The target is an Hpt domain-containing protein from Paracoccus.

Target sequence: MTRISVLTVSEAARIDVQRLEQIIQELGEIAAGQIIGMALEQMALTLHRTVSAFQRGDPGMIVAHADKLSRLAWQMGMVTLTAVAIDVGACAERQDYTALAATVGRLERIGNHSLTELWDLRETP

Starting nanobody (VHH) binder: QVQLQESGGGLVQAGGSLRLSCAASGSTSSSPAAGWYRQAPGKEREFVAAIFASGITNYADSVKGRFTISRDNAKNTVYLQMNSLKPEDTAVYYCAVRTPDSWRVLYWGQGTQVTVSS

Predicted structure:
Amino acid sequence: MTRISVLTVSEAARIDVQRLEQIIQELGEIAAGQIIGMALEQMALTLHRTVSAFQRGDPGMIVAHADKLSRLAWQMGMVTLTAVAIDVGACAERQDYTALAATVGRLERIGNHSLTELWDLRETP
Amino acid sequence: QVQLQESGGGLVQAGGSLRLSCAASGSTSSSPAAGWYRQAPGKEREFVAAIFASGITNYADSVKGRFTISRDNAKNTVYLQMNSLKPEDTAVYYCAVRTPDSWRVLYWGQGTQVTVSS
């Protein structure tokens, strides 16, 4: 797999809403709501932990948290956040600390915007 | 059902501070996240800040560094400390709570007016 860390669509923080609708269709509103709400909480926590691990200089924990974040983001259709989280893990794994610092900055921005977008998705009329 | 009551709004000079409160009651045994929204005249309602069950916070770029959301779980109350207020912060501020019933449903308060004069 070619690692593409240069070009992303991260500025739009793309979310696949159809994935969320599929979860609701399969499980029903109540069960899906609980699962999505729990994922929101775990993504917020895991994003925080990834950034904190970077600030402490703990690359093993950066890799672990970024991997967990990418899996959560993928399940929720957060395409851009998934890609950035994978890049963070890769940078940490290869000890590219200059790229890691830049990519963690991107992760924080995209993560915050993605969480805001998912939080702000409301039942519409 | 969750009932939300905001307080703390008012008129303040630019550069001043206000603290908004949102008291929650009702079925709140697992209220994992709460937040604040605002709506200025002629604008759509916009996200301001959220606090998750874990205590992690998230802010709109326009208020980051000036506003702080916090929660007192013993009182089922969420706060928004607003510092360095600008006329652009003038809006009706709404408390919102996301319950485990549905990820797409936010329970809303009635709103409290914040007016920042120059």
């Amino acid at each position: 797999m070619t690692r593409i860390s240069v070009l992303t669509v991260s500025e739009a923080a793309r979310i696949d809403v159809q994935r969320l609708e599929q979860i609701i269709q399969e499980l029903g509103e109540i069960a899906a709501g609980q699962i999505i709400g729990m994922a929101l909480e775990q993504m917020a926590l895991t994003l925080h932990r990834t950034v904190s691990a970077f600030q402490r200089g703990d690359p093993g924990m950066i890799v672990a948290h970024a991997d967990k974040l990418s899996r959560l983001a993928w399940q929720m259709g957060m395409v851009t956040l998934t890609a950035v989280a994978i890049d963070v893990g890769a940078c940490a794994e290869r000890q590219d600390y200059t790229a890691l610092a830049a990519t963690v900055g991107r992760l924080e921005r995209i993560g915050n915007h993605s969480l805001t977008e998912l939080w702000d998705l409301r039942e519409t009329p | 059902q969750v009932q939300l009551q905001e307080s703390g709004g008012g008129l303040v000079q630019a550069g001043g501070s206000l603290r908004l409160s949102c008291a929650a009651s009702g079925s709140t045994s697992s209220s994992p996240a709460a937040g604040w929204y605002r709506q200025a005249p002629g604008k759509e309602r916009e996200f301001v800040a959220a606090i998750f069950a874990s205590g992690i916070t998230n802010y709109a770029d326009s208020v980051k560094g000036r506003f702080t959301i916090s929660r007192d779980n013993a009182k089922n109350t969420v706060y928004l400390q607003m510092n360095s207020l600008k006329p652009e912060d003038t809006a009706v501020y709404y408390c919102a709570v996301r319950t485990p019933d549905s990820w797409r449903v936010l329970y809303w308060g009635q709103g409290t007016q914040v007016t920042v004069s120059s």

All structures and outcomes here are computed predictions, and none has been checked by experiment.

## Mutant 1: P100R

Q: P100, in the binder's CDR3, only grazes target G33 and Q34. What does arginine do here?

A: The mutant ranks worse than its parent, the starting design. R100 makes the same marginal contacts, so they do not explain the drop.

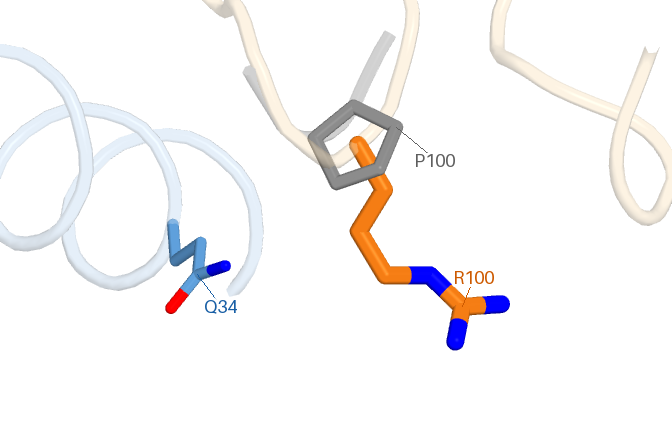
P100R beside target Q34, with the old side chain gray, the new one orange and target residues blue. The close-ups each come from a single predicted structure, whose polar contacts are dashed; the text goes by what most predictions agree on, which may be fewer bonds.

## Mutant 2: F52K

Q: F52 in CDR2 rests against target L40, E41 and A44. How does lysine compare?

A: The modelled interaction gets much weaker, and no reliable binding pose emerges. Although lysine could in principle pair with target E41, a charged chain probably covers the nonpolar L40 and A44 poorly.

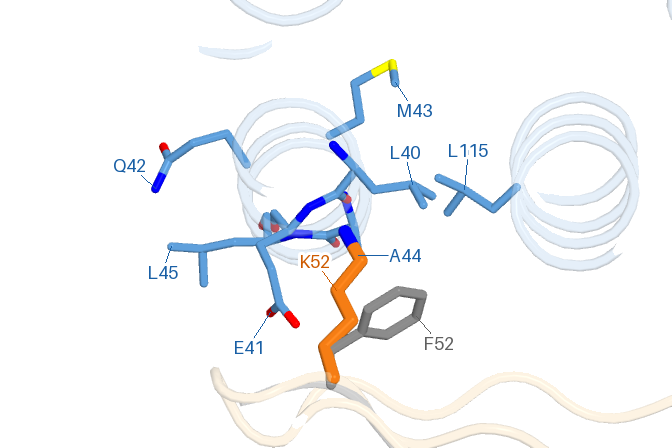
F52K overlaid on the parent's pose, near target L40, E41 and A44.

## Mutant 3: I56R

Q: I56 in CDR2 lies against target A44 and H48. What happens with arginine?

A: The replacement is predicted to be strongly deleterious. The binder cannot be placed with confidence, perhaps because a long, charged side chain fits badly where a compact, nonpolar one sits in the parent.

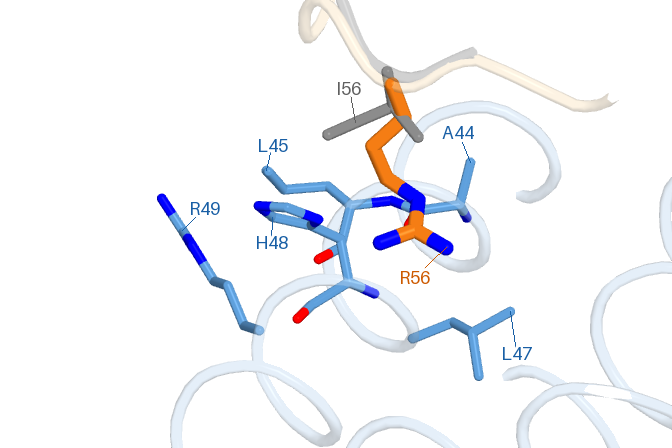
I56R overlaid on the parent's pose, near target A44, L45 and H48.

## Mutant 4: F52I

Q: What if binder F52, which covers target L40, E41 and A44, becomes isoleucine?

A: This mutant ranks far worse and has no dependable pose. Taken with F52K, it suggests that hydrophobicity alone is insufficient and that the ring's size or flat shape matters.

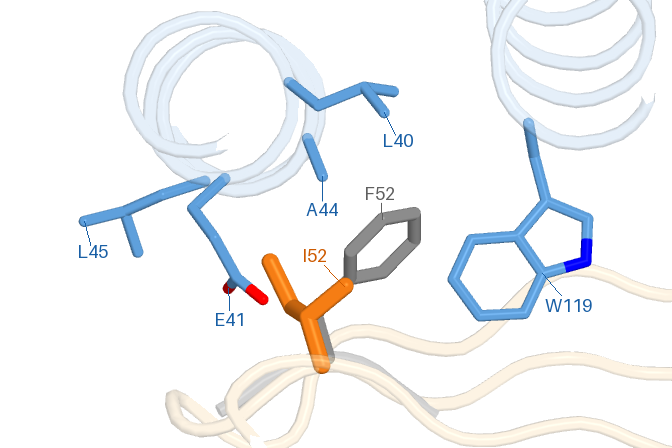
F52I overlaid on the parent's pose, near target L40, E41 and A44.

## Mutant 5: P32Y+A34L+P100L

Q: In CDR1, P32 has no steady target contact and A34 brushes target W119, while CDR3's P100 grazes target G33 and Q34. What does P32Y+A34L+P100L do?

A: The combination is predicted to be very harmful, leaving the pose uncertain. Removing two prolines and adding bulk may reshape the loops, but no single replacement can be blamed.

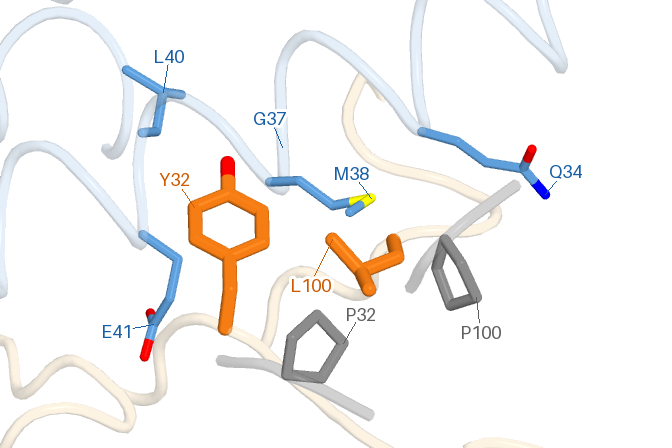
P100L and P32Y, with target Q34, G37, M38 and E41.

## Mutant 6: G35W

Q: G35 in CDR1 has only fleeting contact with target W119. What follows from putting tryptophan here?

A: The modelled interaction gets weaker. W35 presses on target T116 and W119, but the pose shifts. Binder N58 gains a hydrogen bond to target N112, whereas framework Y37 loses its bonds to target W119 and D120, and binder R104 approaches the like-charged target R122. The ring seems to displace more than it contributes.

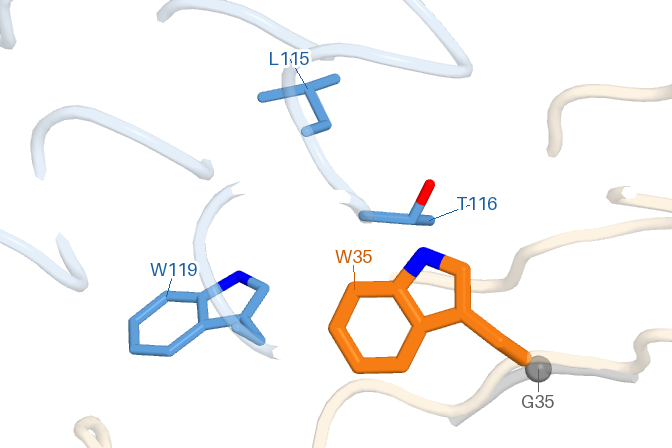
G35W near target L115, T116 and W119, with the parent overlaid on the new pose.

## Mutant 7: A53R

Q: A53 in CDR2 hydrogen-bonds through its backbone to target E41. Does arginine change anything?

A: It is predicted to be neutral, and the parent stays. R53 keeps the bond and leans on target E41 without forming a salt bridge. A backbone bond needs no particular side chain, which may explain the tolerance.

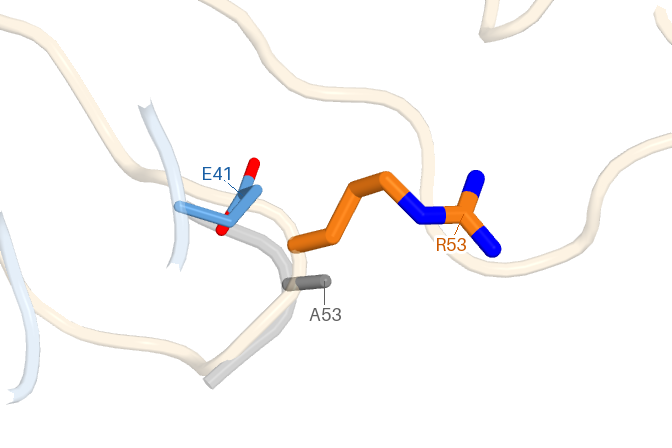
A53R beside target E41.

## Mutant 8: R104L

Q: R104 in CDR3 forms a salt bridge with target E29 and touches target I24, R122 and E123. How does leucine fare?

A: The mutant ranks better and becomes the parent. L104 nestles against target I24 and E29. Binder R98 gains a hydrogen bond to the backbone of target L121, and binder W103 trades target I24 for G37. Nonpolar packing, with less positive charge near target R122, plausibly outweighs the lost salt bridge.

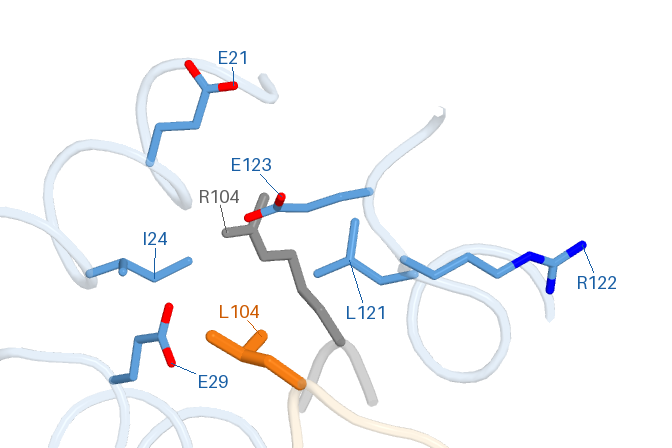
R104L among target I24, E29, R122 and E123.

## Mutant 9: R98W

Q: R98 in CDR3 lies on target W119 and hydrogen-bonds to the target backbone at W119 and L121. What does tryptophan do?

A: The modelled interaction becomes far weaker, with no trustworthy pose. A rigid indole probably cannot reproduce arginine's reach and multiple hydrogen-bond donors.

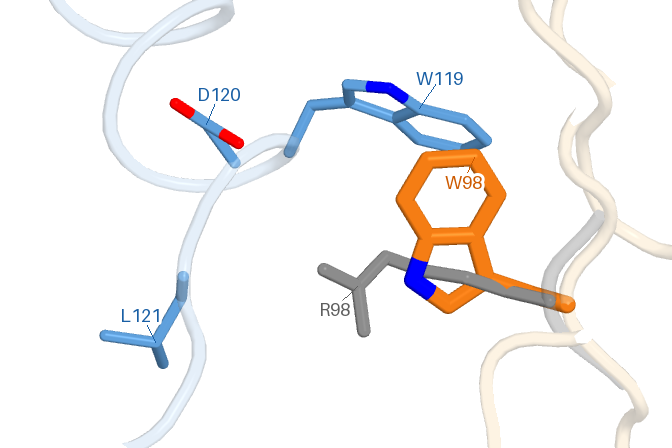
R98W overlaid on the parent's pose, near target W119, D120 and L121.

## Mutant 10: W103M

Q: W103 in CDR3 spans target G33, I36, G37, L40 and W119. How does methionine compare?

A: The replacement is predicted to be harmful. M103 retains only target G37 and L40, though binder N58 adds packing on target N112. Glycines leave a shallow patch on a helix, which a broad ring likely covers better than a slender chain.

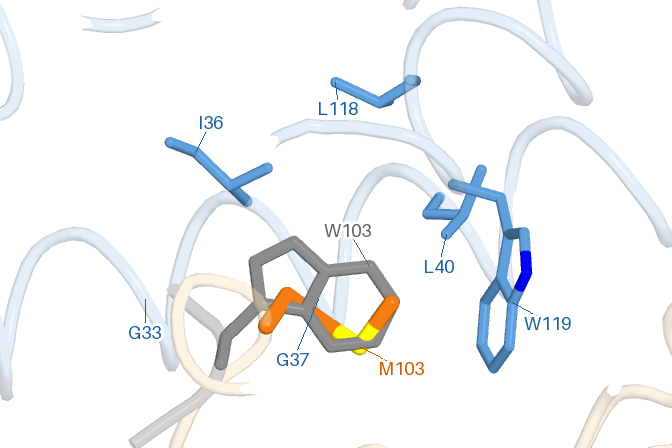
W103M against target G33, I36, G37 and L40.

## Mutant 11: A53H+R98Q+L106V

Q: Binder A53 bonds to target E41, binder R98 bonds to the target backbone at W119 and L121, and CDR3's L106 skims target W119 and R122. What does A53H+R98Q+L106V do?

A: It ranks far worse, and its pose is unresolved. Losing R98 is a plausible cause given R98W, but this mutant does not separate the replacements.

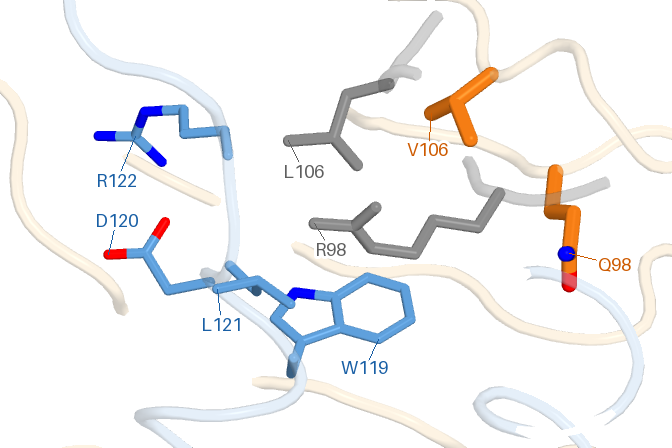
R98Q and L106V overlaid on the parent's pose, near target W119, L121 and R122.

## Mutant 12: A34M+A53S+P100R

Q: Binder A34 and P100 lightly touch target W119 and Q34, respectively, and binder A53's backbone bonds to target E41. How does A34M+A53S+P100R fare?

A: The set is predicted to be harmless but brings no gain, so it is not kept. S53 adds a side-chain hydrogen bond to target E41, while M34 and R100 remain peripheral. That bond might offset the earlier cost of P100R, although the parent also differs.

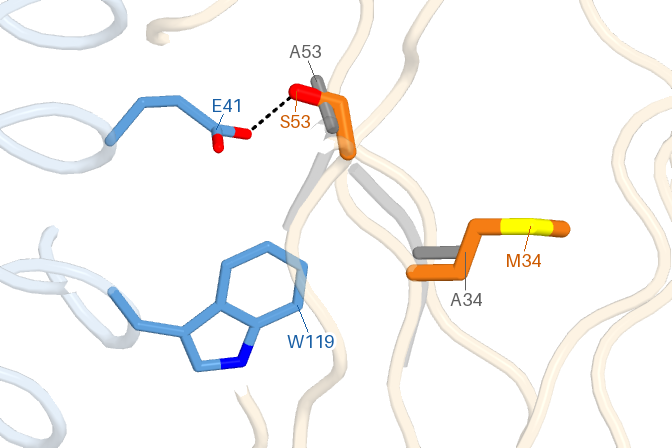
A53S and A34M, with target E41 and W119.

## Mutant 13: A50I

Q: A50 in CDR2 sits against target W119. What happens with isoleucine?

A: The modelled interaction gets stronger, and A50I joins R104L in the parent. I50 still contacts target W119, binder L106 now packs there too, and binder N58 settles against target N112. The larger side chain probably fills spare room beside the target's indole ring.

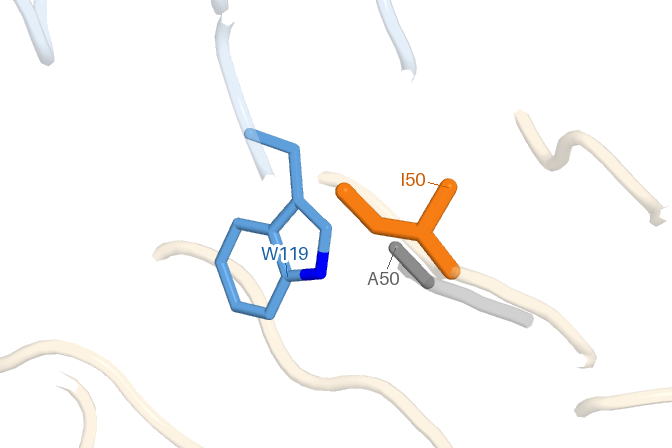
A50I beside target W119.

## Mutant 14: I56V+N58L+D101I

Q: In CDR2, I56 touches target A44 and H48, while N58 hydrogen-bonds to target T116 and the backbone of N112. CDR3's D101 grazes target I30. What does I56V+N58L+D101I do?

A: The combination is predicted to be beneficial, and all three replacements are carried forward. V56 adds target L45 to its contacts, L58 exchanges hydrogen bonds for packing against target N112 and L115, and I101 stays marginal. A closer nonpolar fit to the helices may be responsible, but the individual contributions are unknown.

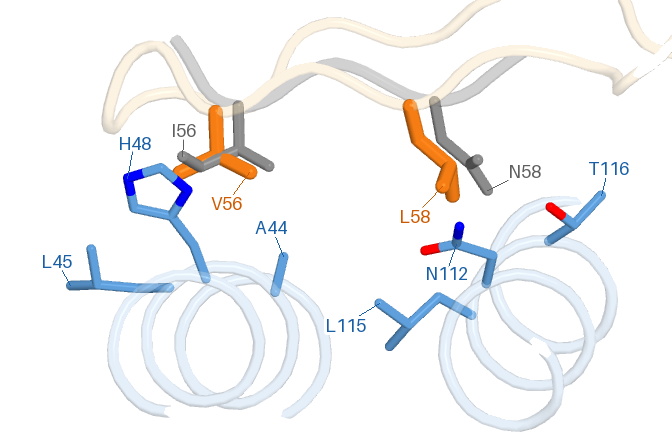
I56V and N58L, with target A44, L45, H48, N112 and L115.

## Mutant 15: A33G+P100R+W103F

Q: CDR1's A33 rests on target W119, binder P100 brushes target Q34, and binder W103 covers target G33, I36, G37 and L40. How does A33G+P100R+W103F compare?

A: It ranks far worse. R100 gains a salt bridge to target E41 and F103 keeps the same neighbours, but binder G33 hardly reaches target W119. Binder A53, L58 and L104 lose their links to target E41, N112 and G33, respectively. These scattered losses may add up, with no one replacement isolated.

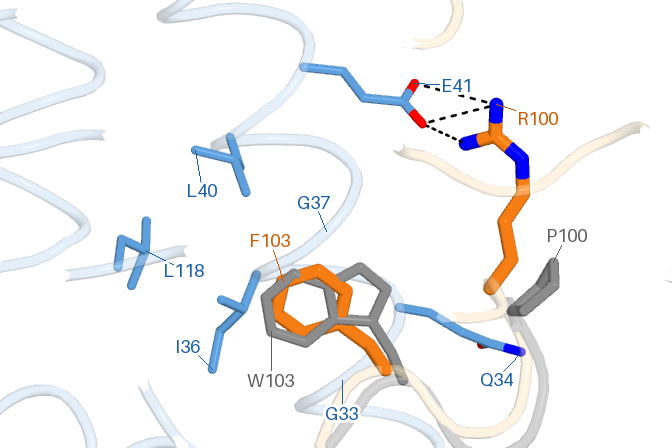
W103F and P100R, with target G33, Q34, G37, L40 and E41.

## Mutant 16: W103F

Q: What does W103F do alone, where the binder's tryptophan covers target G33, I36, G37 and L40?

A: It is predicted to be highly deleterious, enough to account for the previous result. F103 keeps these contacts and adds target W119. Binder S54 and T57 gain hydrogen bonds to target E41 and H48, while binder A53 and L58 let go of target E41 and N112. The smaller ring may reseat the binder, but the contacts do not explain so large a drop.

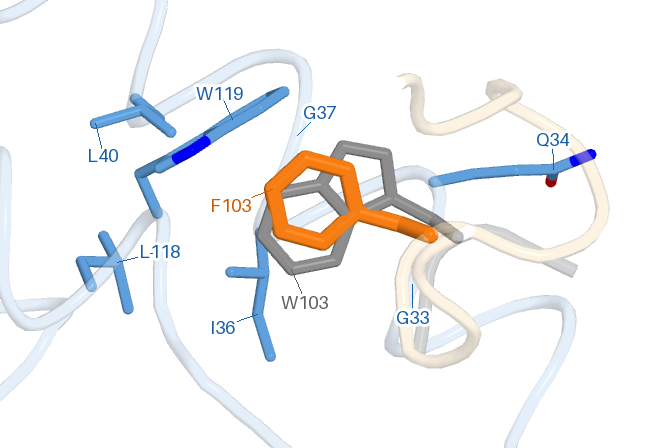
W103F against target G33, I36, G37, L40 and W119.

## Mutant 17: A34M+P100R+W103F

Q: Binder A34 and P100 skim target W119 and Q34, and binder W103 lies across the patch around target G37. What follows from A34M+P100R+W103F?

A: The modelled interaction gets much weaker. F103 touches only target G33 and G37, M34 has no steady contact, and R100 remains marginal. The bond to target E41 again passes from binder A53 to S54, and binder V56 and L58 lose target H48 and N112. W103F is the likely cause, given its effect alone.

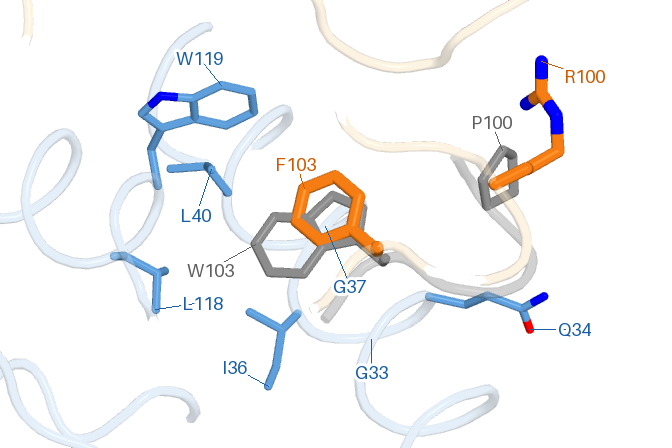
W103F and P100R, with target G33, Q34, I36, G37 and L40.

## Mutant 18: G35W

Q: Binder G35 still only brushes target W119. How does tryptophan fare in the current parent?

A: The mutant ranks far worse, this time without a credible pose. Crowding is again the likely reason, perhaps aggravated because binder I50 now takes up more room beside target W119.

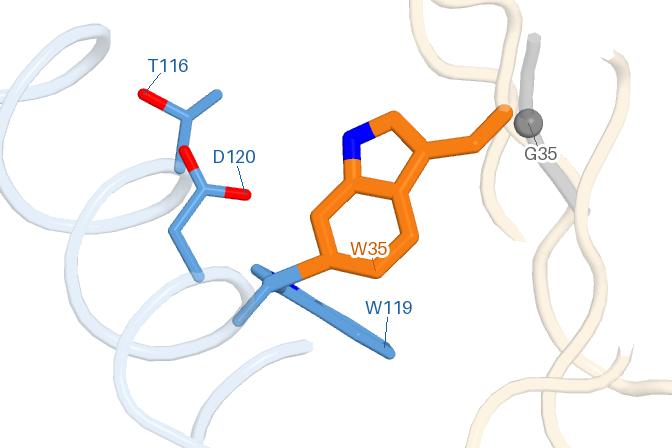
G35W near target T116, W119 and D120.

## What this target wants from a binder

The best design is mutant 14, carrying A50I+I56V+N58L+D101I+R104L. It ranks far better than the start and has a confidently predicted interface.

Final sequence: QVQLQESGGGLVQAGGSLRLSCAASGSTSSSPAAGWYRQAPGKEREFVAIIFASGVTLYADSVKGRFTISRDNAKNTVYLQMNSLKPEDTAVYYCAVRTPISWLVLYWGQGTQVTVSS

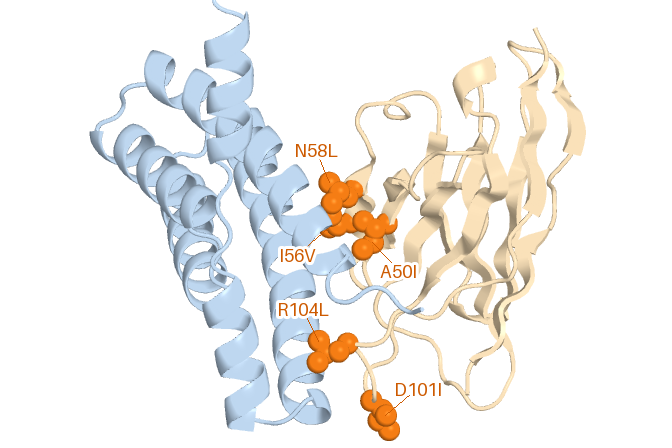
The final complex, with the target pale blue, the binder pale orange and side chains that differ from the start as orange spheres.

The predictions favor enclosing target W119 with binder A33, Y37, I50, R98 and L106. Isoleucine is preferred to alanine at 50, while Y37 and R98 supply hydrogen bonds along target W119 to L121. Nearby, framework F47 rests on target T116.

Along the target helices, they favor nonpolar binder side chains of particular shapes: phenylalanine at 52 over target L40 and A44, tryptophan at 103 over target G33 and G37, and leucine at 104 beside target I24. Binder V56 and L58 are supported only as a set with I101. Position 53 bonds through its backbone and appears more tolerant.

The predictions argue against replacing binder F52, R98 or W103, even with another aromatic at 103, and against tryptophan at 35. Added positive charge is disfavored at 52 and 56 and brings no predicted gain at 53 or 100.